Side-chain recognition between a minibinder and Drosophila C3G

A protein surface that mixes oily and charged groups poses a double problem: a partner must cover the nonpolar patches without stranding the nearby charges away from water. The site considered here, on guanine nucleotide-releasing factor 2 (C3G) of Drosophila melanogaster, is such a surface. Its helices and loops present aliphatic and aromatic side chains among lysines, an arginine and several carboxylates.

Target sequence: KSLEIAEQMTLLDAELFTKIEIPEVLLFAKDQCEEKSPNLNKFTEHFNKMSYWARSKILRLQDAKEREKHVNKFIKIMKHLRKMNNYNSYLALLSALDSGPIRRLEWQKGITEEVRSFCALIDSSSSFRAYRQALAETNPPCIPYIGLILQDLTFVHVGNQDYLSKGVINFSKRWQQYNIIDNMKRFKKCAYPFRRNERIIRFFDNFKDFMGEEEMWQISEKIKPR

Starting binder: SEAEFAKLRLKFLLFIAKLLIRYAREKAEKGDLESAIEILEFAIEWAKNALEDAEKALEELGDPEAKELIREAEELIKEAEKLIEELKREKEK

Backbone model:
Amino acid sequence: KSLEIAEQMTLLDAELFTKIEIPEVLLFAKDQCEEKSPNLNKFTEHFNKMSYWARSKILRLQDAKEREKHVNKFIKIMKHLRKMNNYNSYLALLSALDSGPIRRLEWQKGITEEVRSFCALIDSSSSFRAYRQALAETNPPCIPYIGLILQDLTFVHVGNQDYLSKGVINFSKRWQQYNIIDNMKRFKKCAYPFRRNERIIRFFDNFKDFMGEEEMWQISEKIKPR
Amino acid sequence: SEAEFAKLRLKFLLFIAKLLIRYAREKAEKGDLESAIEILEFAIEWAKNALEDAEKALEELGDPEAKELIREAEELIKEAEKLIEELKREKEK
Repeated sequence: KSLEIAEQMTLLDAELFTKIEIPEVLLFAKDQCEEKSPNLNKFTEHFNKMSYWARSKILRLQDAKEREKHVNKFIKIMKHLRKMNNYNSYLALLSALDSGPIRRLEWQKGITEEVRSFCALIDSSSSFRAYRQALAETNPPCIPYIGLILQDLTFVHVGNQDYLSKGVINFSKRWQQYNIIDNMKRFKKCAYPFRRNERIIRFFDNFKDFMGEEEMWQISEKIKPR
Repeated sequence: SEAEFAKLRLKFLLFIAKLLIRYAREKAEKGDLESAIEILEFAIEWAKNALEDAEKALEELGDPEAKELIREAEELIKEAEKLIEELKREKEK
């Protein structure tokens, strides 16, 4: 059932998110060395695996009606994820539905309109303004989109000097880093009140049999030739 | 207030330096000495920022609490430098 699936996805995401240590995100923003940020790597890898699993699940179906049935199920899951403030899994699934190989297939207008509506939340124009407004109004528990946290920390690191002049510390830079980290800490504190279902958790923890990018395009082009 | 914001920043800088040192020790315990040394060098950057900020707060505001923060920052830098030296020697074995 879509609600239970969303709850279990969220429990797993929360476990992985909580393990990420503050030094990991700061070090990744500085030099992107994976050896220094193993828990962060597991979390971002899970994001990518979930997205690619969803794409594979849809593309492997030969029947167009079965593909639509599965897309509608993903849409239902995403609505639940949004209500429980799991922005990370929400965006992982959205990235799948909005991916080139999937989006180019002919979908019912209702499906196309819902996906476009979901994309408004993560619209990167104006620096993710809609998402940032939604997040600012969100109370824990919440799993924020890790990609934006990393992007913001990287931007602050690269785009700002440590010193404004000799001996004058750039406090604006450090204050921006503080606010990003503090917000992340706030969301790590709260647990979701869902009961664990080990069978569902194990399924999402052990994603297998998903396609690579080239294979996805080949299948998409077989379904809808140019 | 200005003094309250400055104090918060100093505490934040020292907090991050302490976390980085702890994380570096964890890496060293797992045998990853190269990462531990690099993380300690990063911790020193944060502690030096705190030291400079605390020195300015003492000079400009006359805040006696800044003297304690200067001592804390100097201790963190010394701790990290000693650990780097120990790890470099261990790595050479």

The binder has 93 residues and meets the target with its first two helices. All structures and effects on binding described here are computed, and none is measured. Each round makes one or two swaps in the template, meaning the best design so far.

1. The swap I16Y replaces an isoleucine on the binder's first helix that rests against target L26. Predicted binding is weaker, and the template keeps I16. The variant has no reliably modelled position on the target, so its contacts cannot be read. A long, rigid phenol may fit poorly in the space that isoleucine occupies.

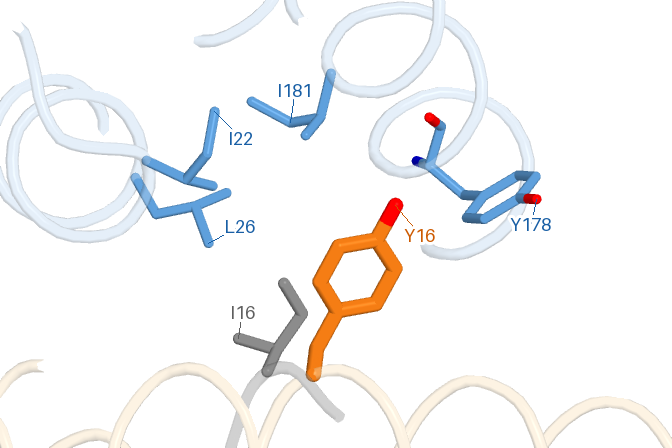
I16Y is shown near target I22, L26, Y178 and I181, with the old side chain in gray, the new one in orange and target residues in blue. The close-ups each come from a single predicted structure, whose polar contacts are dashed; some don't hold up in repeat predictions, and the text doesn't count them.

2. Next door, F15E changes a phenylalanine that only grazes target I22 and K185. Predicted binding is much stronger, and this variant becomes the template. E15 forms a salt bridge with K185, while binder F12 gains contact with target Q177 and binder R9 loses contact with target W175. The likely benefit is that an underused ring gives way to a charge that complements its neighbor.

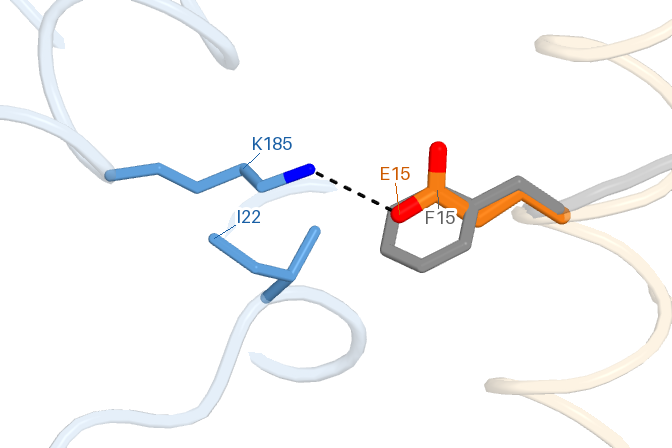
F15E is shown with target I22 and K185.

3. On the second helix, F42M exchanges a ring that lies against target L26, L27 and K30. The calculation strongly disfavors the swap, so F42 stays. No dependable complex emerges. Methionine is also nonpolar, but its narrow, flexible chain probably cannot cover this patch as a phenyl ring does.

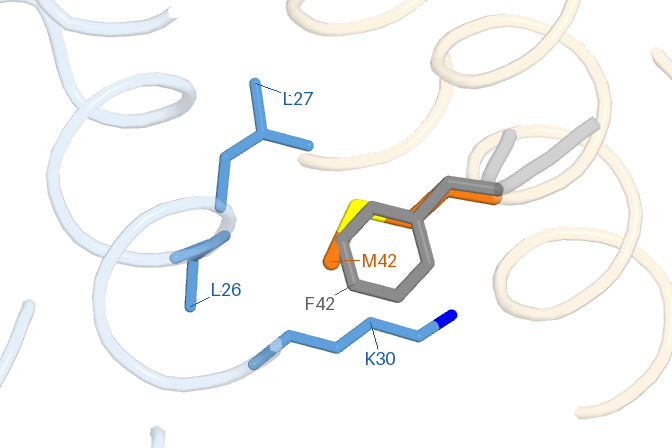
F42M appears beside target L26, L27 and K30.

4. Y23I alters a first-helix tyrosine that touches target E21, P23, E24 and L27 and forms a hydrogen bond with the backbone of target K36. The swap is predicted to be very harmful and is set aside. The binder's placement becomes uncertain, plausibly because isoleucine offers neither the broad ring nor the hydroxyl group.

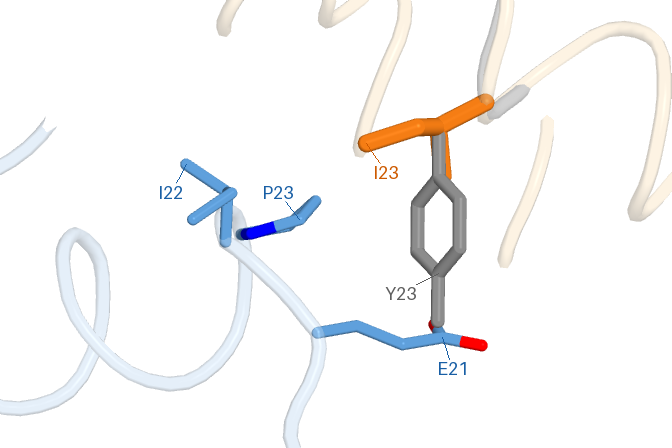
Y23I is shown near target E21, I22 and P23, with the old binder superimposed on the new pose.

5. L20F enlarges a first-helix leucine in contact with target P23. Predicted binding is greatly reduced, and the template retains L20. With no trustworthy model of the complex, the cause can only be inferred: the ring may be too bulky to let the helix settle against the proline.

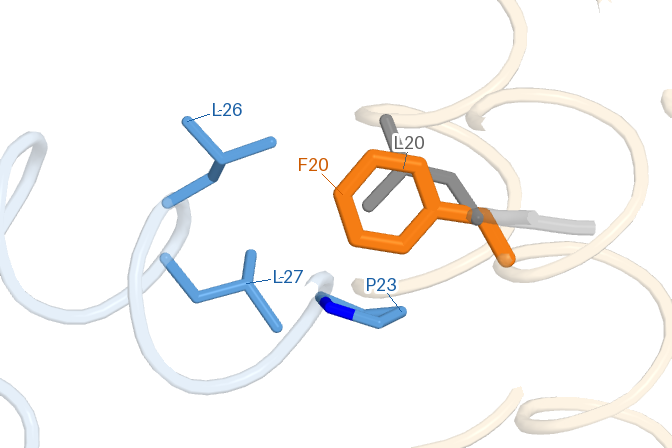
L20F is drawn with target P23, L26 and L27.

6. W46M replaces a second-helix tryptophan that, in this template, lightly brushes target R174 and Q177. The swap is predicted to be highly deleterious, and W46 remains. The variant cannot be placed with confidence, and the faint original contacts do not explain so large a loss. A flat ring may help shape this part of the interface.

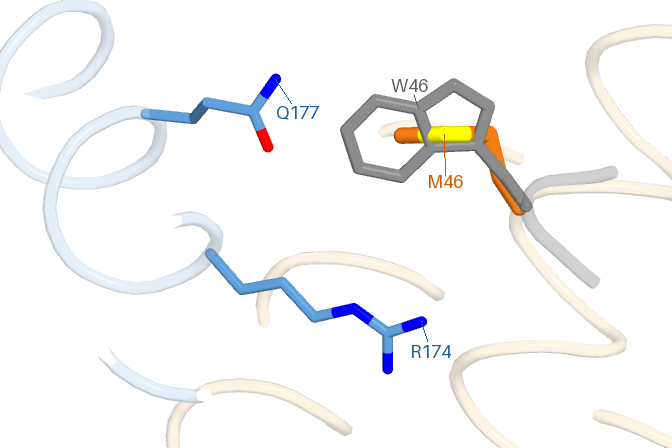
W46M is shown beside target R174 and Q177.

7. A turn farther along, N49I removes an amide that forms a hydrogen bond with target R174. The calculation strongly favors the swap, which joins E15 in the template. I49 sits against target D162 and I169. Nonpolar contact with these loop residues is probably worth more than a hydrogen bond for which water competes.

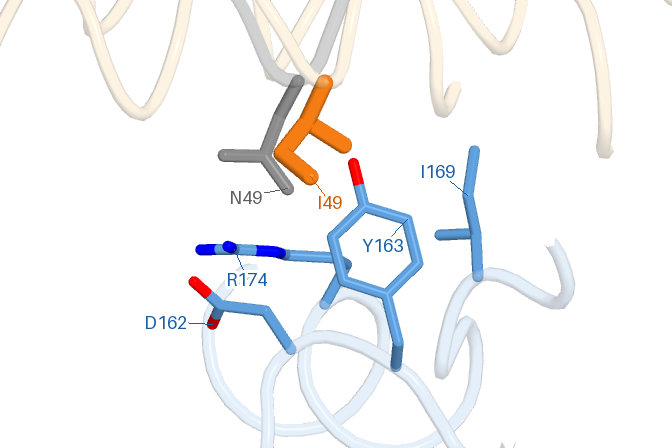
N49I appears among target D162, Y163, I169 and R174.

8. This round combines F12T and D53R. Binder F12, on the first helix, lies against target Q177, Y178 and I181, and binder D53, on the second, touches target F171. Predicted binding is far weaker, and neither swap is kept. The modelled arrangement is unreliable. Losing a well-seated ring is a plausible cause, but its effect cannot be separated from that of the charge reversal.

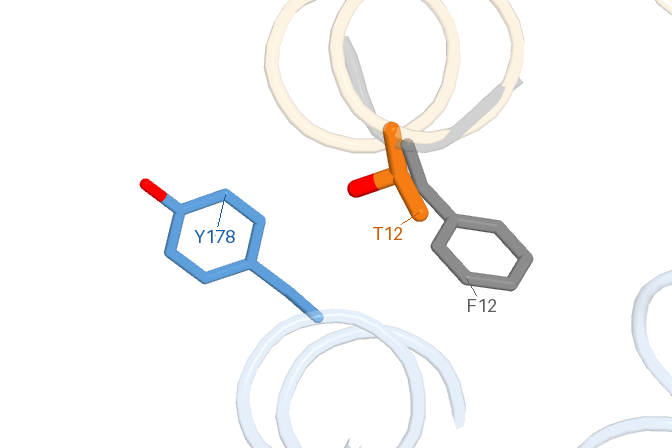
F12T is shown near target Y178, with the old binder overlaid on the new pose.

9. I39K puts lysine in place of a second-helix isoleucine that touches target L27. Predicted binding is sharply reduced, leaving the template as it is. The calculation finds no convincing bound arrangement. Holding a charge against a leucine presumably costs hydration and offers little in return.

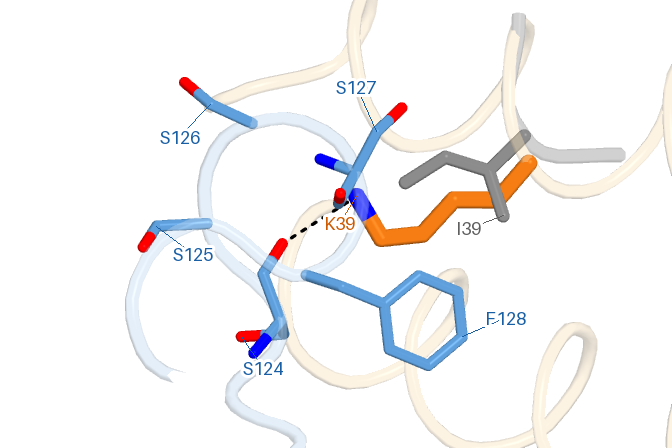
I39K is shown with target S124 through F128, with the old binder superimposed on the new pose.

10. E52Y and D53M change adjacent residues on the second helix. Binder E52 touches target Y163 and forms a hydrogen bond with it, while binder D53 meets target F171. The pair is strongly disfavored by the calculation and is dropped. Y52 now contacts target I169 and F171, and M53 contacts target F171 and W175. However, the bond to Y163 is gone, binder F5 and L8 lose contact with W175, and L8 also leaves target Y178. Binder D32 and E38 approach the like charges of target E35 and D31, respectively. The larger side chains may shift the whole binder, though neither can be blamed alone.

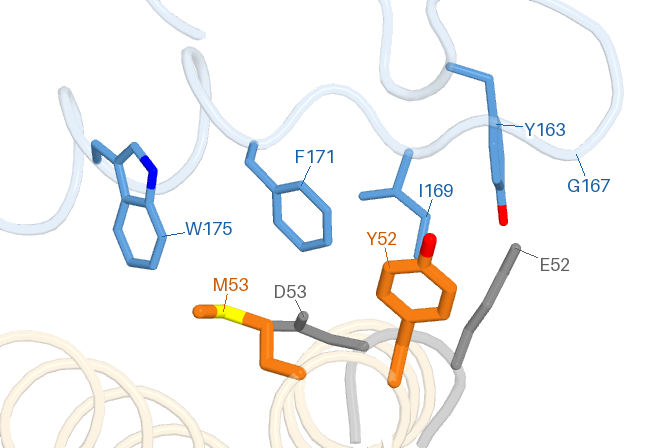
E52Y and D53M are drawn with target Y163, G167, I169, F171 and W175.

11. R9I and D53I place an isoleucine on each contacting helix. Binder R9 lies against target F171 and W175 in the current template, and binder D53 against F171. Predicted binding is slightly improved, and both swaps are carried forward. I9 touches target F171, R174 and W175, I53 touches target I169 and F171, and binder F5 and A6 also reach F171. A more complete nonpolar enclosure of that ring may explain the small gain, which belongs to the pair.

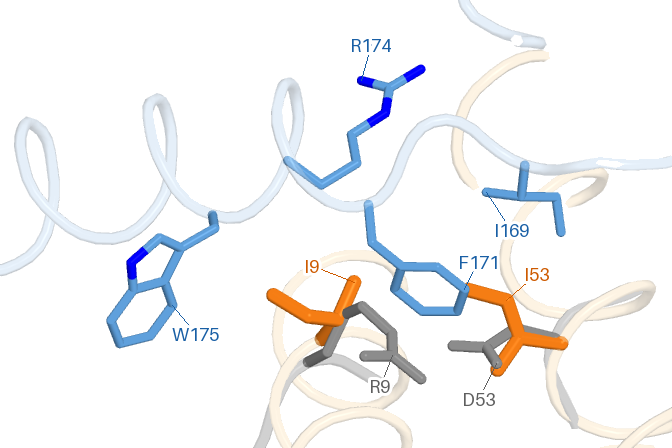
R9I and D53I appear with target I169, F171, R174 and W175.

12. W46R returns to the second-helix tryptophan, which now rests on target L26 and Q177. Predicted binding is much weaker, so the template is unaltered. R46 forms a salt bridge with target D162 but also lies near the positive charge of target R174. Binder positions 42 and 46 both lose contact with target L26, and binder K27 leaves target K36. Repulsion and lost packing probably outweigh the new ion pair.

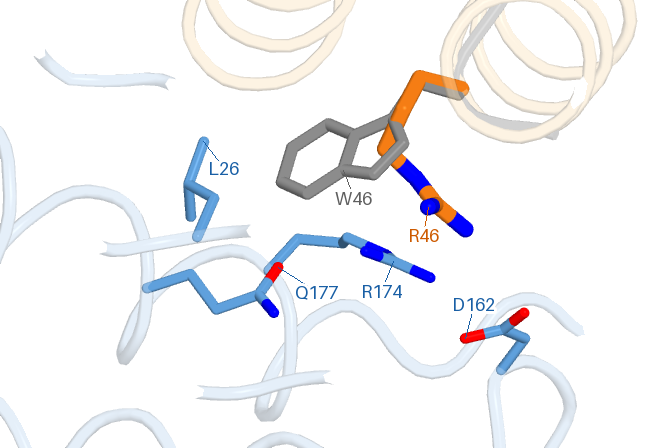
W46R is shown among target L26, D162, R174 and Q177.

13. W46H puts a smaller ring in place of the same tryptophan, beside target L26 and Q177. The swap is predicted to be roughly neutral, and the template keeps W46. H46 makes only glancing contact with target R174 and Q177, while binder L8 and E38 lose their packing against target W175 and K36, respectively. Compared with methionine and arginine, histidine suggests that a flat aromatic ring matters more here than bulk.

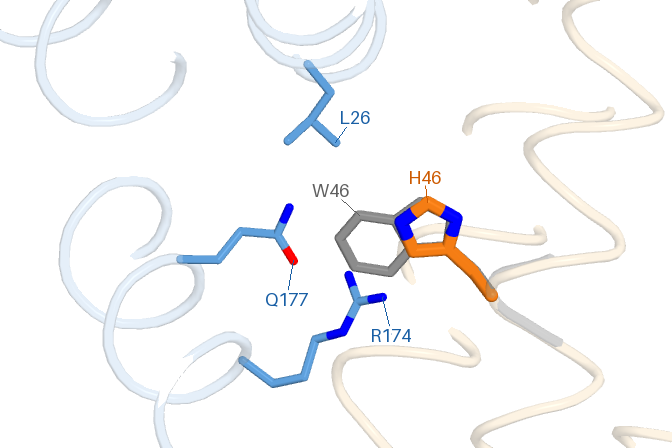
W46H is drawn beside target L26, R174 and Q177.

14. F5Y and E38W act at opposite ends of the interface. Binder F5, on the first helix, touches target F171 and W175; binder E38, on the second, lies along target K36 and forms a salt bridge with it. Predicted binding is essentially unchanged, and the swaps are not adopted. Y5 retains only W175, W38 spreads over target L27, K30, D31 and K36, and binder F42 loses target L26. The added surface may offset the lost salt bridge and packing, but the separate effects are unknown.

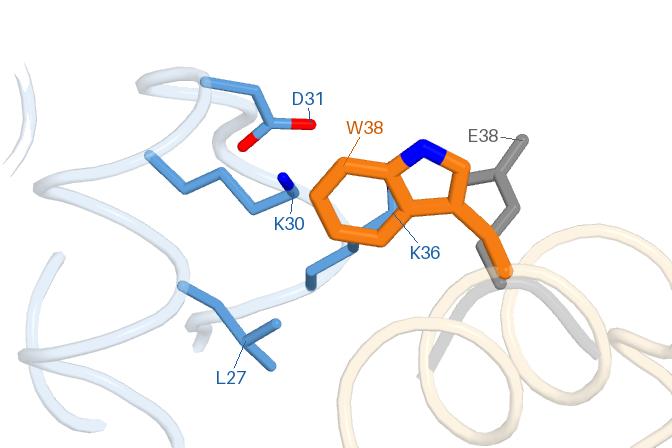
E38W is shown with target L27, K30, D31 and K36.

The best design is the template from round 11, which carries R9I, F15E, N49I and D53I. Its predicted binding is far stronger than that of the starting binder, and its interface is modelled with confidence.

Final binder: SEAEFAKLILKFLLEIAKLLIRYAREKAEKGDLESAIEILEFAIEWAKIALEIAEKALEELGDPEAKELIREAEELIKEAEKLIEELKREKEK

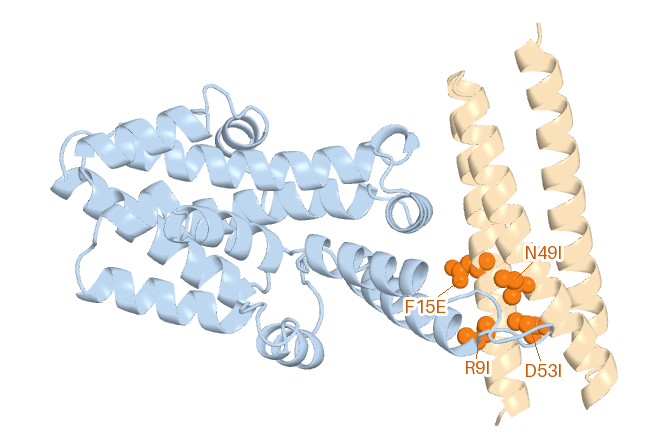
The final complex shows the target in pale blue and the binder in pale orange, with the side chains changed by R9I, F15E, N49I and D53I as orange spheres.

The predictions favor a binder that covers the target's P23, L26 and L27 with closely fitted side chains: aliphatic ones at binder positions 16, 20 and 39, phenylalanine at 42, and a tyrosine at 23 that also reaches the target backbone. Position 46 appears to need a ring, either tryptophan or histidine. The clearest predicted gains come from a carboxylate at 15, facing target K185, and an isoleucine at 49, against target I169. Isoleucines at 9 and 53 together add a little around target F171. Binder F12, against target Y178, and binder E52, bonded to target Y163, seem worth retaining, although neither is varied alone.

The predictions disfavor larger rings at 16 and 20, nonaromatic replacements at 23, 42 and 46, positive charge at 39 or 46, and added bulk at 52 and 53 together. On this surface, they reward nonpolar groups of the appropriate shape and charges that meet a partner without disturbing the packing around them.